Designing a minibinder against RimM

The target was ribosome maturation factor RimM from Eubacteriales, and the binder was a 65-residue miniprotein.

Target sequence: MKQPYLECGKIINLHGFRGAVKMESYCDSPSVLAHLGTLWLREKESYRPVKVRHASVFRQFVIAELEGVESEDAANRLRGVTVYAAREDLPLKEGAFFIADLIGTPVRHADTGEAIGTLTDVTTGATADLYTVTLAGGGQALIPAVPAFVVRTDPDDAIYIRPIPGLLGEEAEK

Starting design: SPDRETQFPPAKGPAPSTRPAWLREMRRAFRAVIRGIERSGADTPKARRQLRILRRQLREVEAAM

Every structure here was predicted, and every binding outcome was computed from those models rather than measured.

The starting design laid an N-terminal loop and two helices against RimM. The loop touched target Y26, D28, F98 and P147. Helix 1 presented W22, M26, A29, F30 and V33 to a largely nonpolar surface including target P144, F149 and I164, while helix 2 gathered Q50, I53, L54 and Q57 around target L142.

Each mutant was made from the best design so far, called the template, and compared with it. Residues belong to the binder unless marked as the target's.

1. F8->H + L54->R was predicted to bind far worse. Loop residue F8 had only grazed target A96, whereas L54 in helix 2 had rested against target L130 and L142. The mutant could not be placed reliably, so its contacts were unknown. A charge between two leucines was plausibly costly, though neither replacement was tested alone.

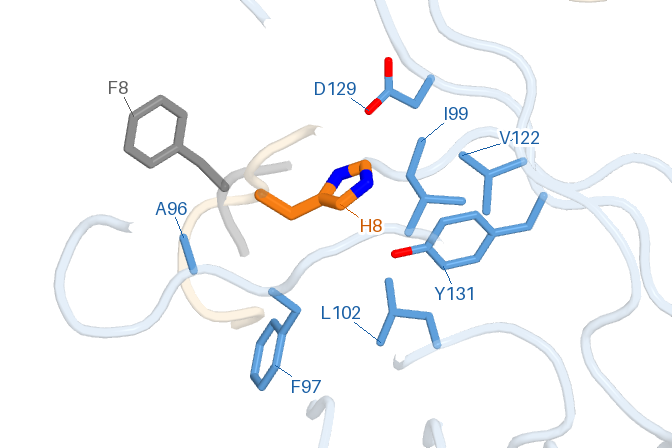
F8->H near target A96, F97 and I99, with the old side chain gray, the new one orange and target residues blue. Only one of the repeated predictions is pictured each time, with dashes for its possible hydrogen bonds; only those that persist from model to model count as bonds in the text.

2. A32->N left predicted binding about the same. Both side chains merely brushed target T127 from helix 1, suggesting that this position lay at the rim of the interface.

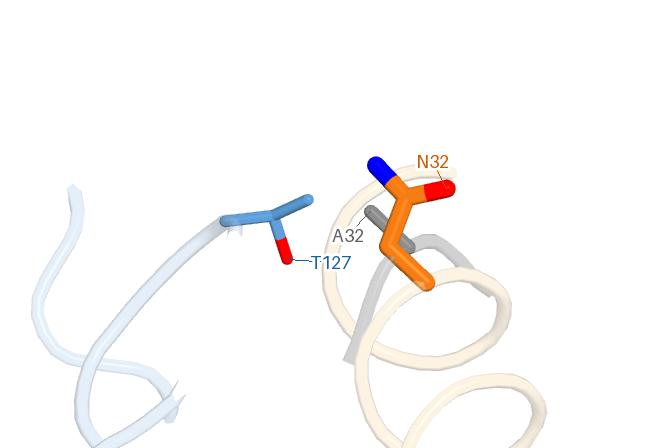
A32->N beside target T127.

3. P9->E + L54->N was predicted to diminish binding greatly. The loop gained contacts, including E9 against target A96. However, N54 kept only target L142 and lost target L130, while V33 left target P144 and Q50 lost its hydrogen bond to target T123. Both mutants with a polar residue at 54 had fared badly, hinting that the site needed a hydrophobic one.

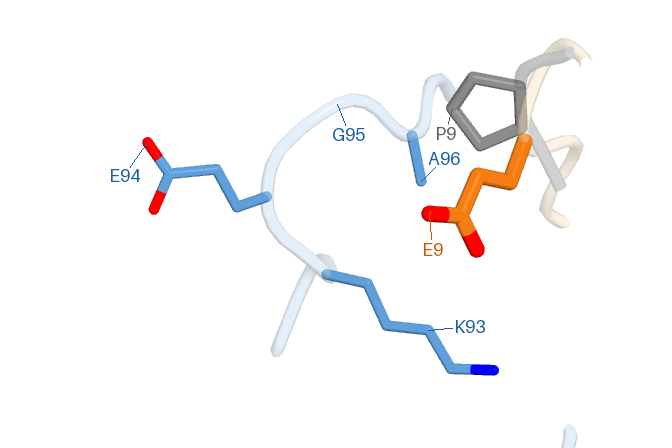
P9->E near target G95 and A96, with the old binder laid onto the new pose.

4. With Q57->M, the design was predicted to bind much worse. From helix 2, glutamine had hydrogen-bonded to the backbone of target L142 and touched target L167. Methionine lay against target A141 and L142 but kept neither interaction, and E60 parted from target G166. Nonpolar contact apparently could not substitute for the amide's bond.

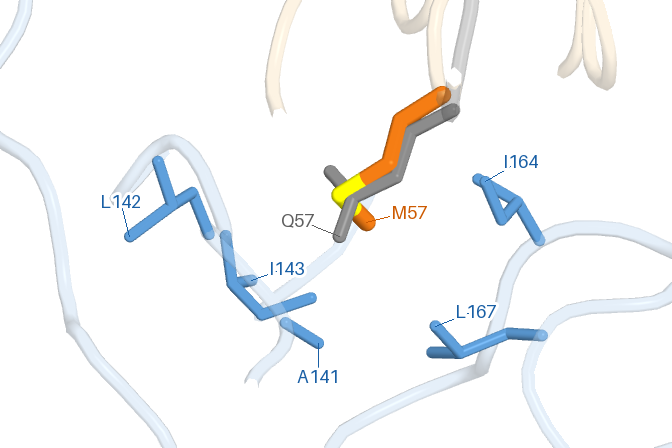
Q57->M among target A141, L142 and L167.

5. M26->F + I53->V made little difference to predicted binding. In helix 1, F26 retained target F149 and I164 and added target A148 and R162; in helix 2, the smaller V53 still reached target L142. The pose shifted, and the loop gained contacts while W22 lost several, including its bond to the backbone of target A148. Gains and losses may have cancelled.

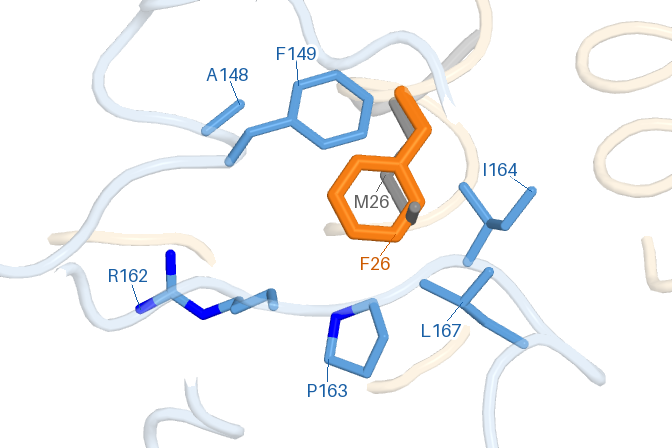
M26->F among target A148, F149, R162 and I164.

6. D3->E + K46->R was predicted to bind about as well as the template. In helix 2, arginine preserved lysine's salt bridge with target D121 and added a hydrogen bond to target T123. Loop position 3, previously without a steady partner, now met target E7, where repulsion between like charges may have offset any gain.

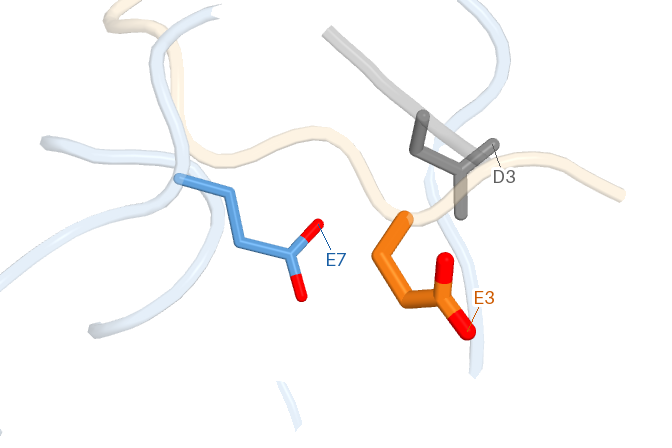
D3->E beside target E7, with the old binder laid onto the new pose.

7. Predicted binding hardly moved with A11->G + Q50->E. Glycine gave up the loop's contact with target P147. E50 stayed against target L142 without glutamine's hydrogen bond to target T123, and E60 reached target L167. Neither lost interaction seemed essential.

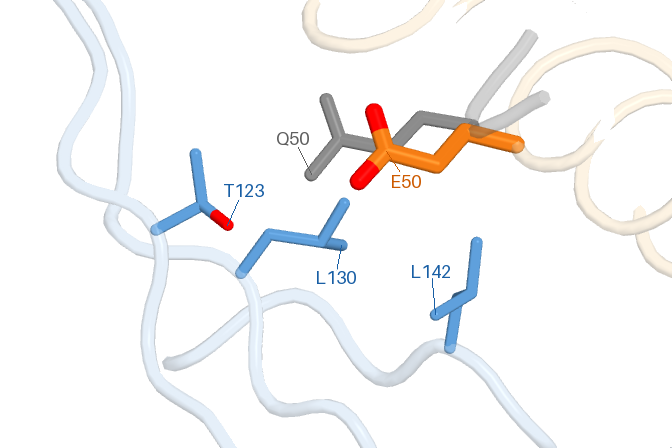
Q50->E near target T123, L130 and L142.

8. F30->Q was predicted to leave binding essentially unchanged. The ring in helix 1 had covered target P144, F149 and L167; glutamine kept only target F149. Nearby contacts rearranged, with L23 reaching target P165 and M26 reaching target R162, which perhaps compensated.

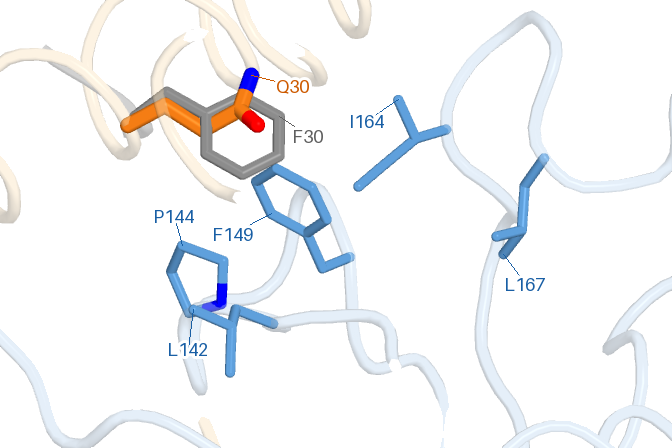
F30->Q facing target P144, F149 and L167.

9. The D3->E + M26->R mutant was predicted to bind worse. Position 3 still had no steady partner. R26 kept methionine's contacts and bonded to the backbones of target A148 and R162, but the pose shifted and W22 lost its own bond to target A148, along with its contacts to target R162 and P163. Since D3->E had appeared in a neutral mutant, arginine on this mostly nonpolar patch was the likelier cause.

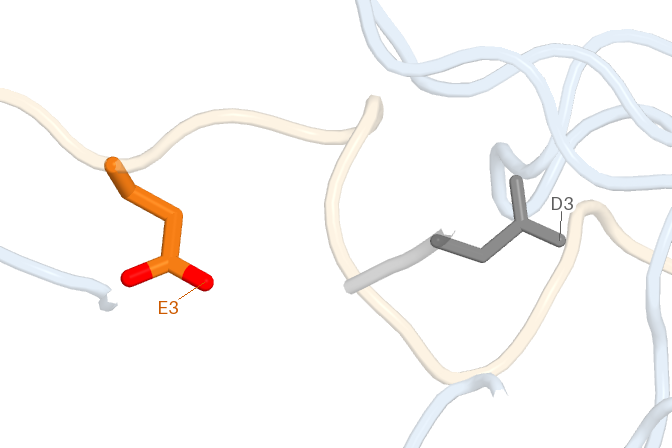
D3->E, with the old binder laid onto the new pose and no target residue close enough to draw.

10. R4->K + Q7->K had no clear effect on predicted binding. Both loop positions had only skimmed RimM. K4 now leaned on target Y26, and K7 hydrogen-bonded to target D28 and P91 while lying along target L92 and F98. Although W22 lost target P163 and E60 lost target G166, the contacts did not readily explain the lack of benefit.

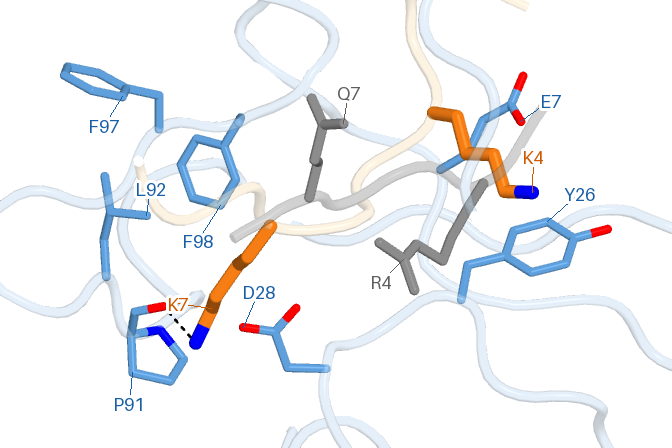
R4->K + Q7->K near target Y26, D28, P91 and F98, with the old binder laid onto the new pose.

11. E5->K + T6->N was predicted to boost binding, and this mutant became the template. Previously, E5 had paired its backbone with target Y26 and T6 had bonded to target D28. Now K5 bonded to the backbone of target C27 and touched target T124. N6 paired backbones with target Y26 and I99 and also bonded to the backbone of target E7. The loop seemed to have settled into a better-anchored register, perhaps helped by losing a negative charge near target D28, though neither replacement could be credited alone.

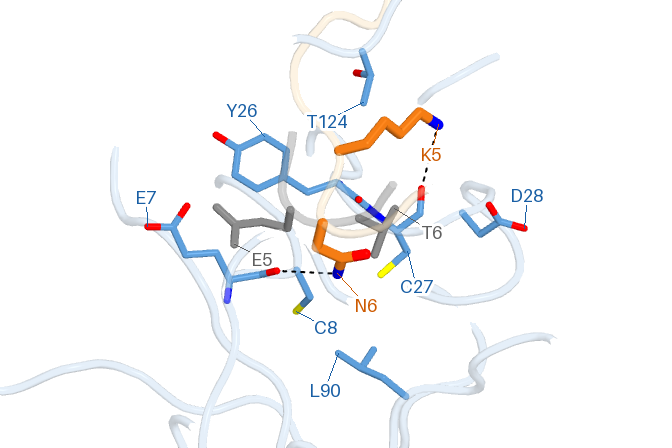
E5->K + T6->N near target E7, Y26, C27 and T124, with the old binder laid onto the new pose.

12. E60->M was predicted to bind much like the new template. From helix 2, methionine kept glutamate's contact with target G166 and added target I164 and L167. Meanwhile W22 lost target I164 and F30 lost target L167, so the replacement may simply have redistributed coverage of the same surface.

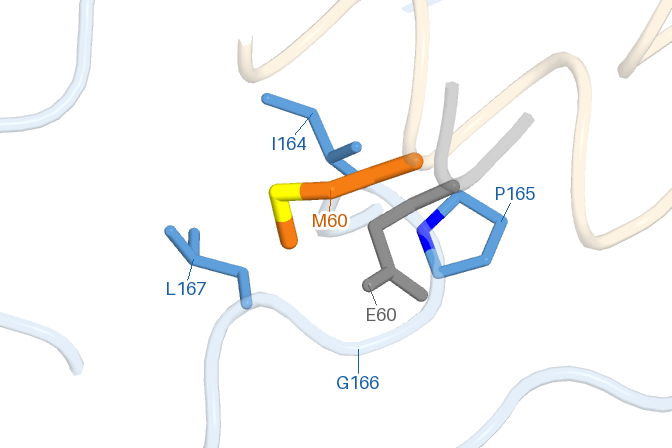
E60->M beside target I164, G166 and L167.

13. The F8->T mutant was predicted to bind better and was carried forward as the template. In the rearranged loop, F8 had lain against target L102, V122, D129 and Y131. Threonine kept the backbone pairing with target F97, touched target I99 and hydrogen-bonded to target D129. A small hydroxyl-bearing side chain probably suited that carboxylate better than a bulky ring.

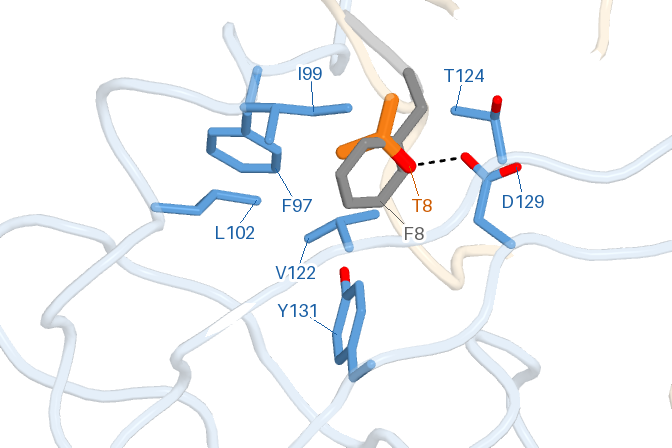
F8->T among target F97, I99 and D129.

14. F30->Y + Q57->S was predicted to diminish binding. The short serine lost glutamine's bond to the backbone of target L142 and scarcely reached target I164 and L167. Tyrosine took up a bond to that backbone and kept target P144 and F149, but lost target L167. Supplying the bond from helix 1 apparently did not replace everything Q57 had provided.

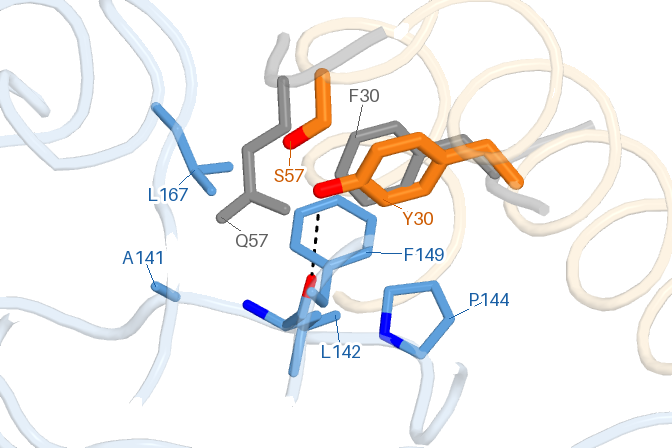
F30->Y + Q57->S around target L142, P144, F149 and L167.

15. With A32->E, predicted binding stayed roughly level. Glutamate, like alanine, made only glancing contact with target T127, again fitting a peripheral position. Q50 lost its bond to target T123 at no evident cost.

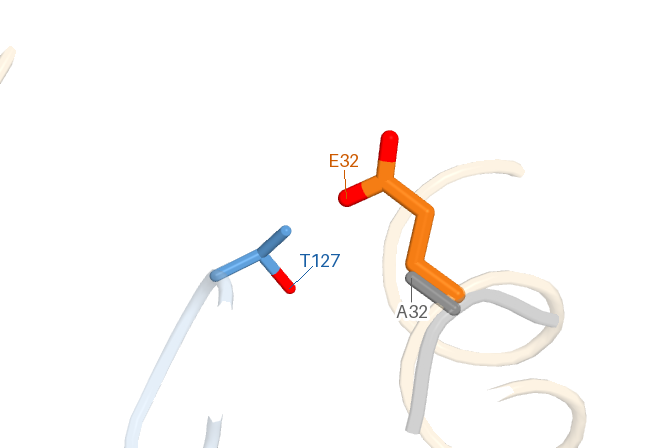
A32->E beside target T127.

16. W22->I was predicted to bind about equally well. Tryptophan had bonded to the backbone of target A148 and spanned target R162, P163 and I164; isoleucine kept only target R162. Helix 1 neighbors may have filled in, as L23 reached target P165, M26 reached target R162 and F30 moved from target L167 to target I164.

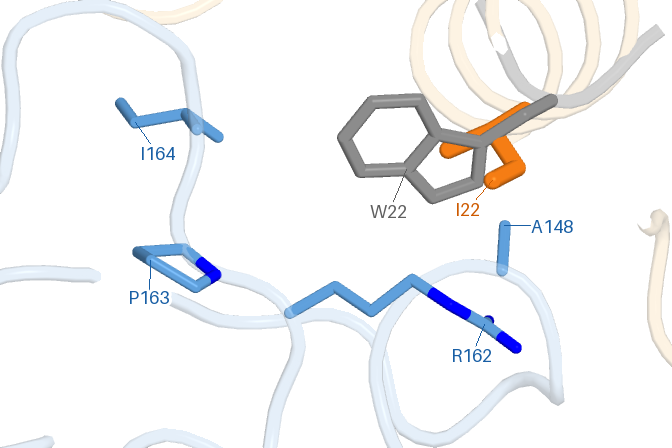
W22->I near target A148, R162, P163 and I164.

The best design carried E5->K + T6->N + F8->T and was predicted to bind far better than the starting design, with a confidently modelled interface.

Final design: SPDRKNQTPPAKGPAPSTRPAWLREMRRAFRAVIRGIERSGADTPKARRQLRILRRQLREVEAAM

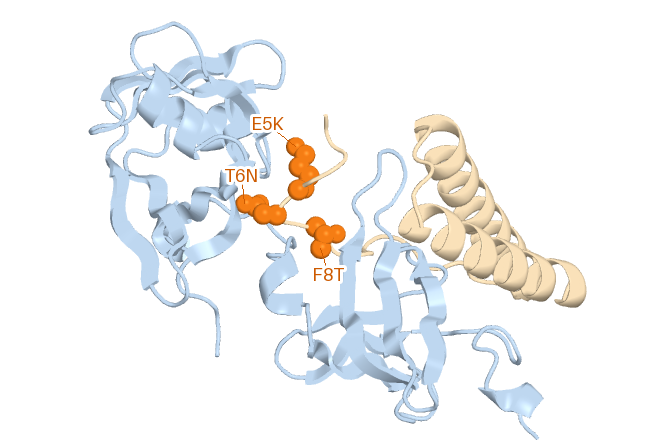
The final complex, with the target pale blue, the binder pale orange and the side chains that differ from the start as orange spheres.

The predictions favored a loop fastened to RimM by hydrogen bonds: lysine at 5 together with asparagine at 6, pairing the backbone with target Y26 and I99, and a small polar threonine at 8 facing target D129. On helix 2, they favored a hydrophobic residue at 54 against target L130 and L142, and glutamine at 57 to reach the backbone of target L142.

Helix 1 supplied nonpolar cover for target P144, F149 and I164 through positions 22, 26, 30 and 33, although single changes at 22 and 30 were tolerated, as were those at 32 and 60. The changes to avoid, judging partly from paired replacements, were a polar or charged residue at 54, arginine at 26 and loss of the amide at 57.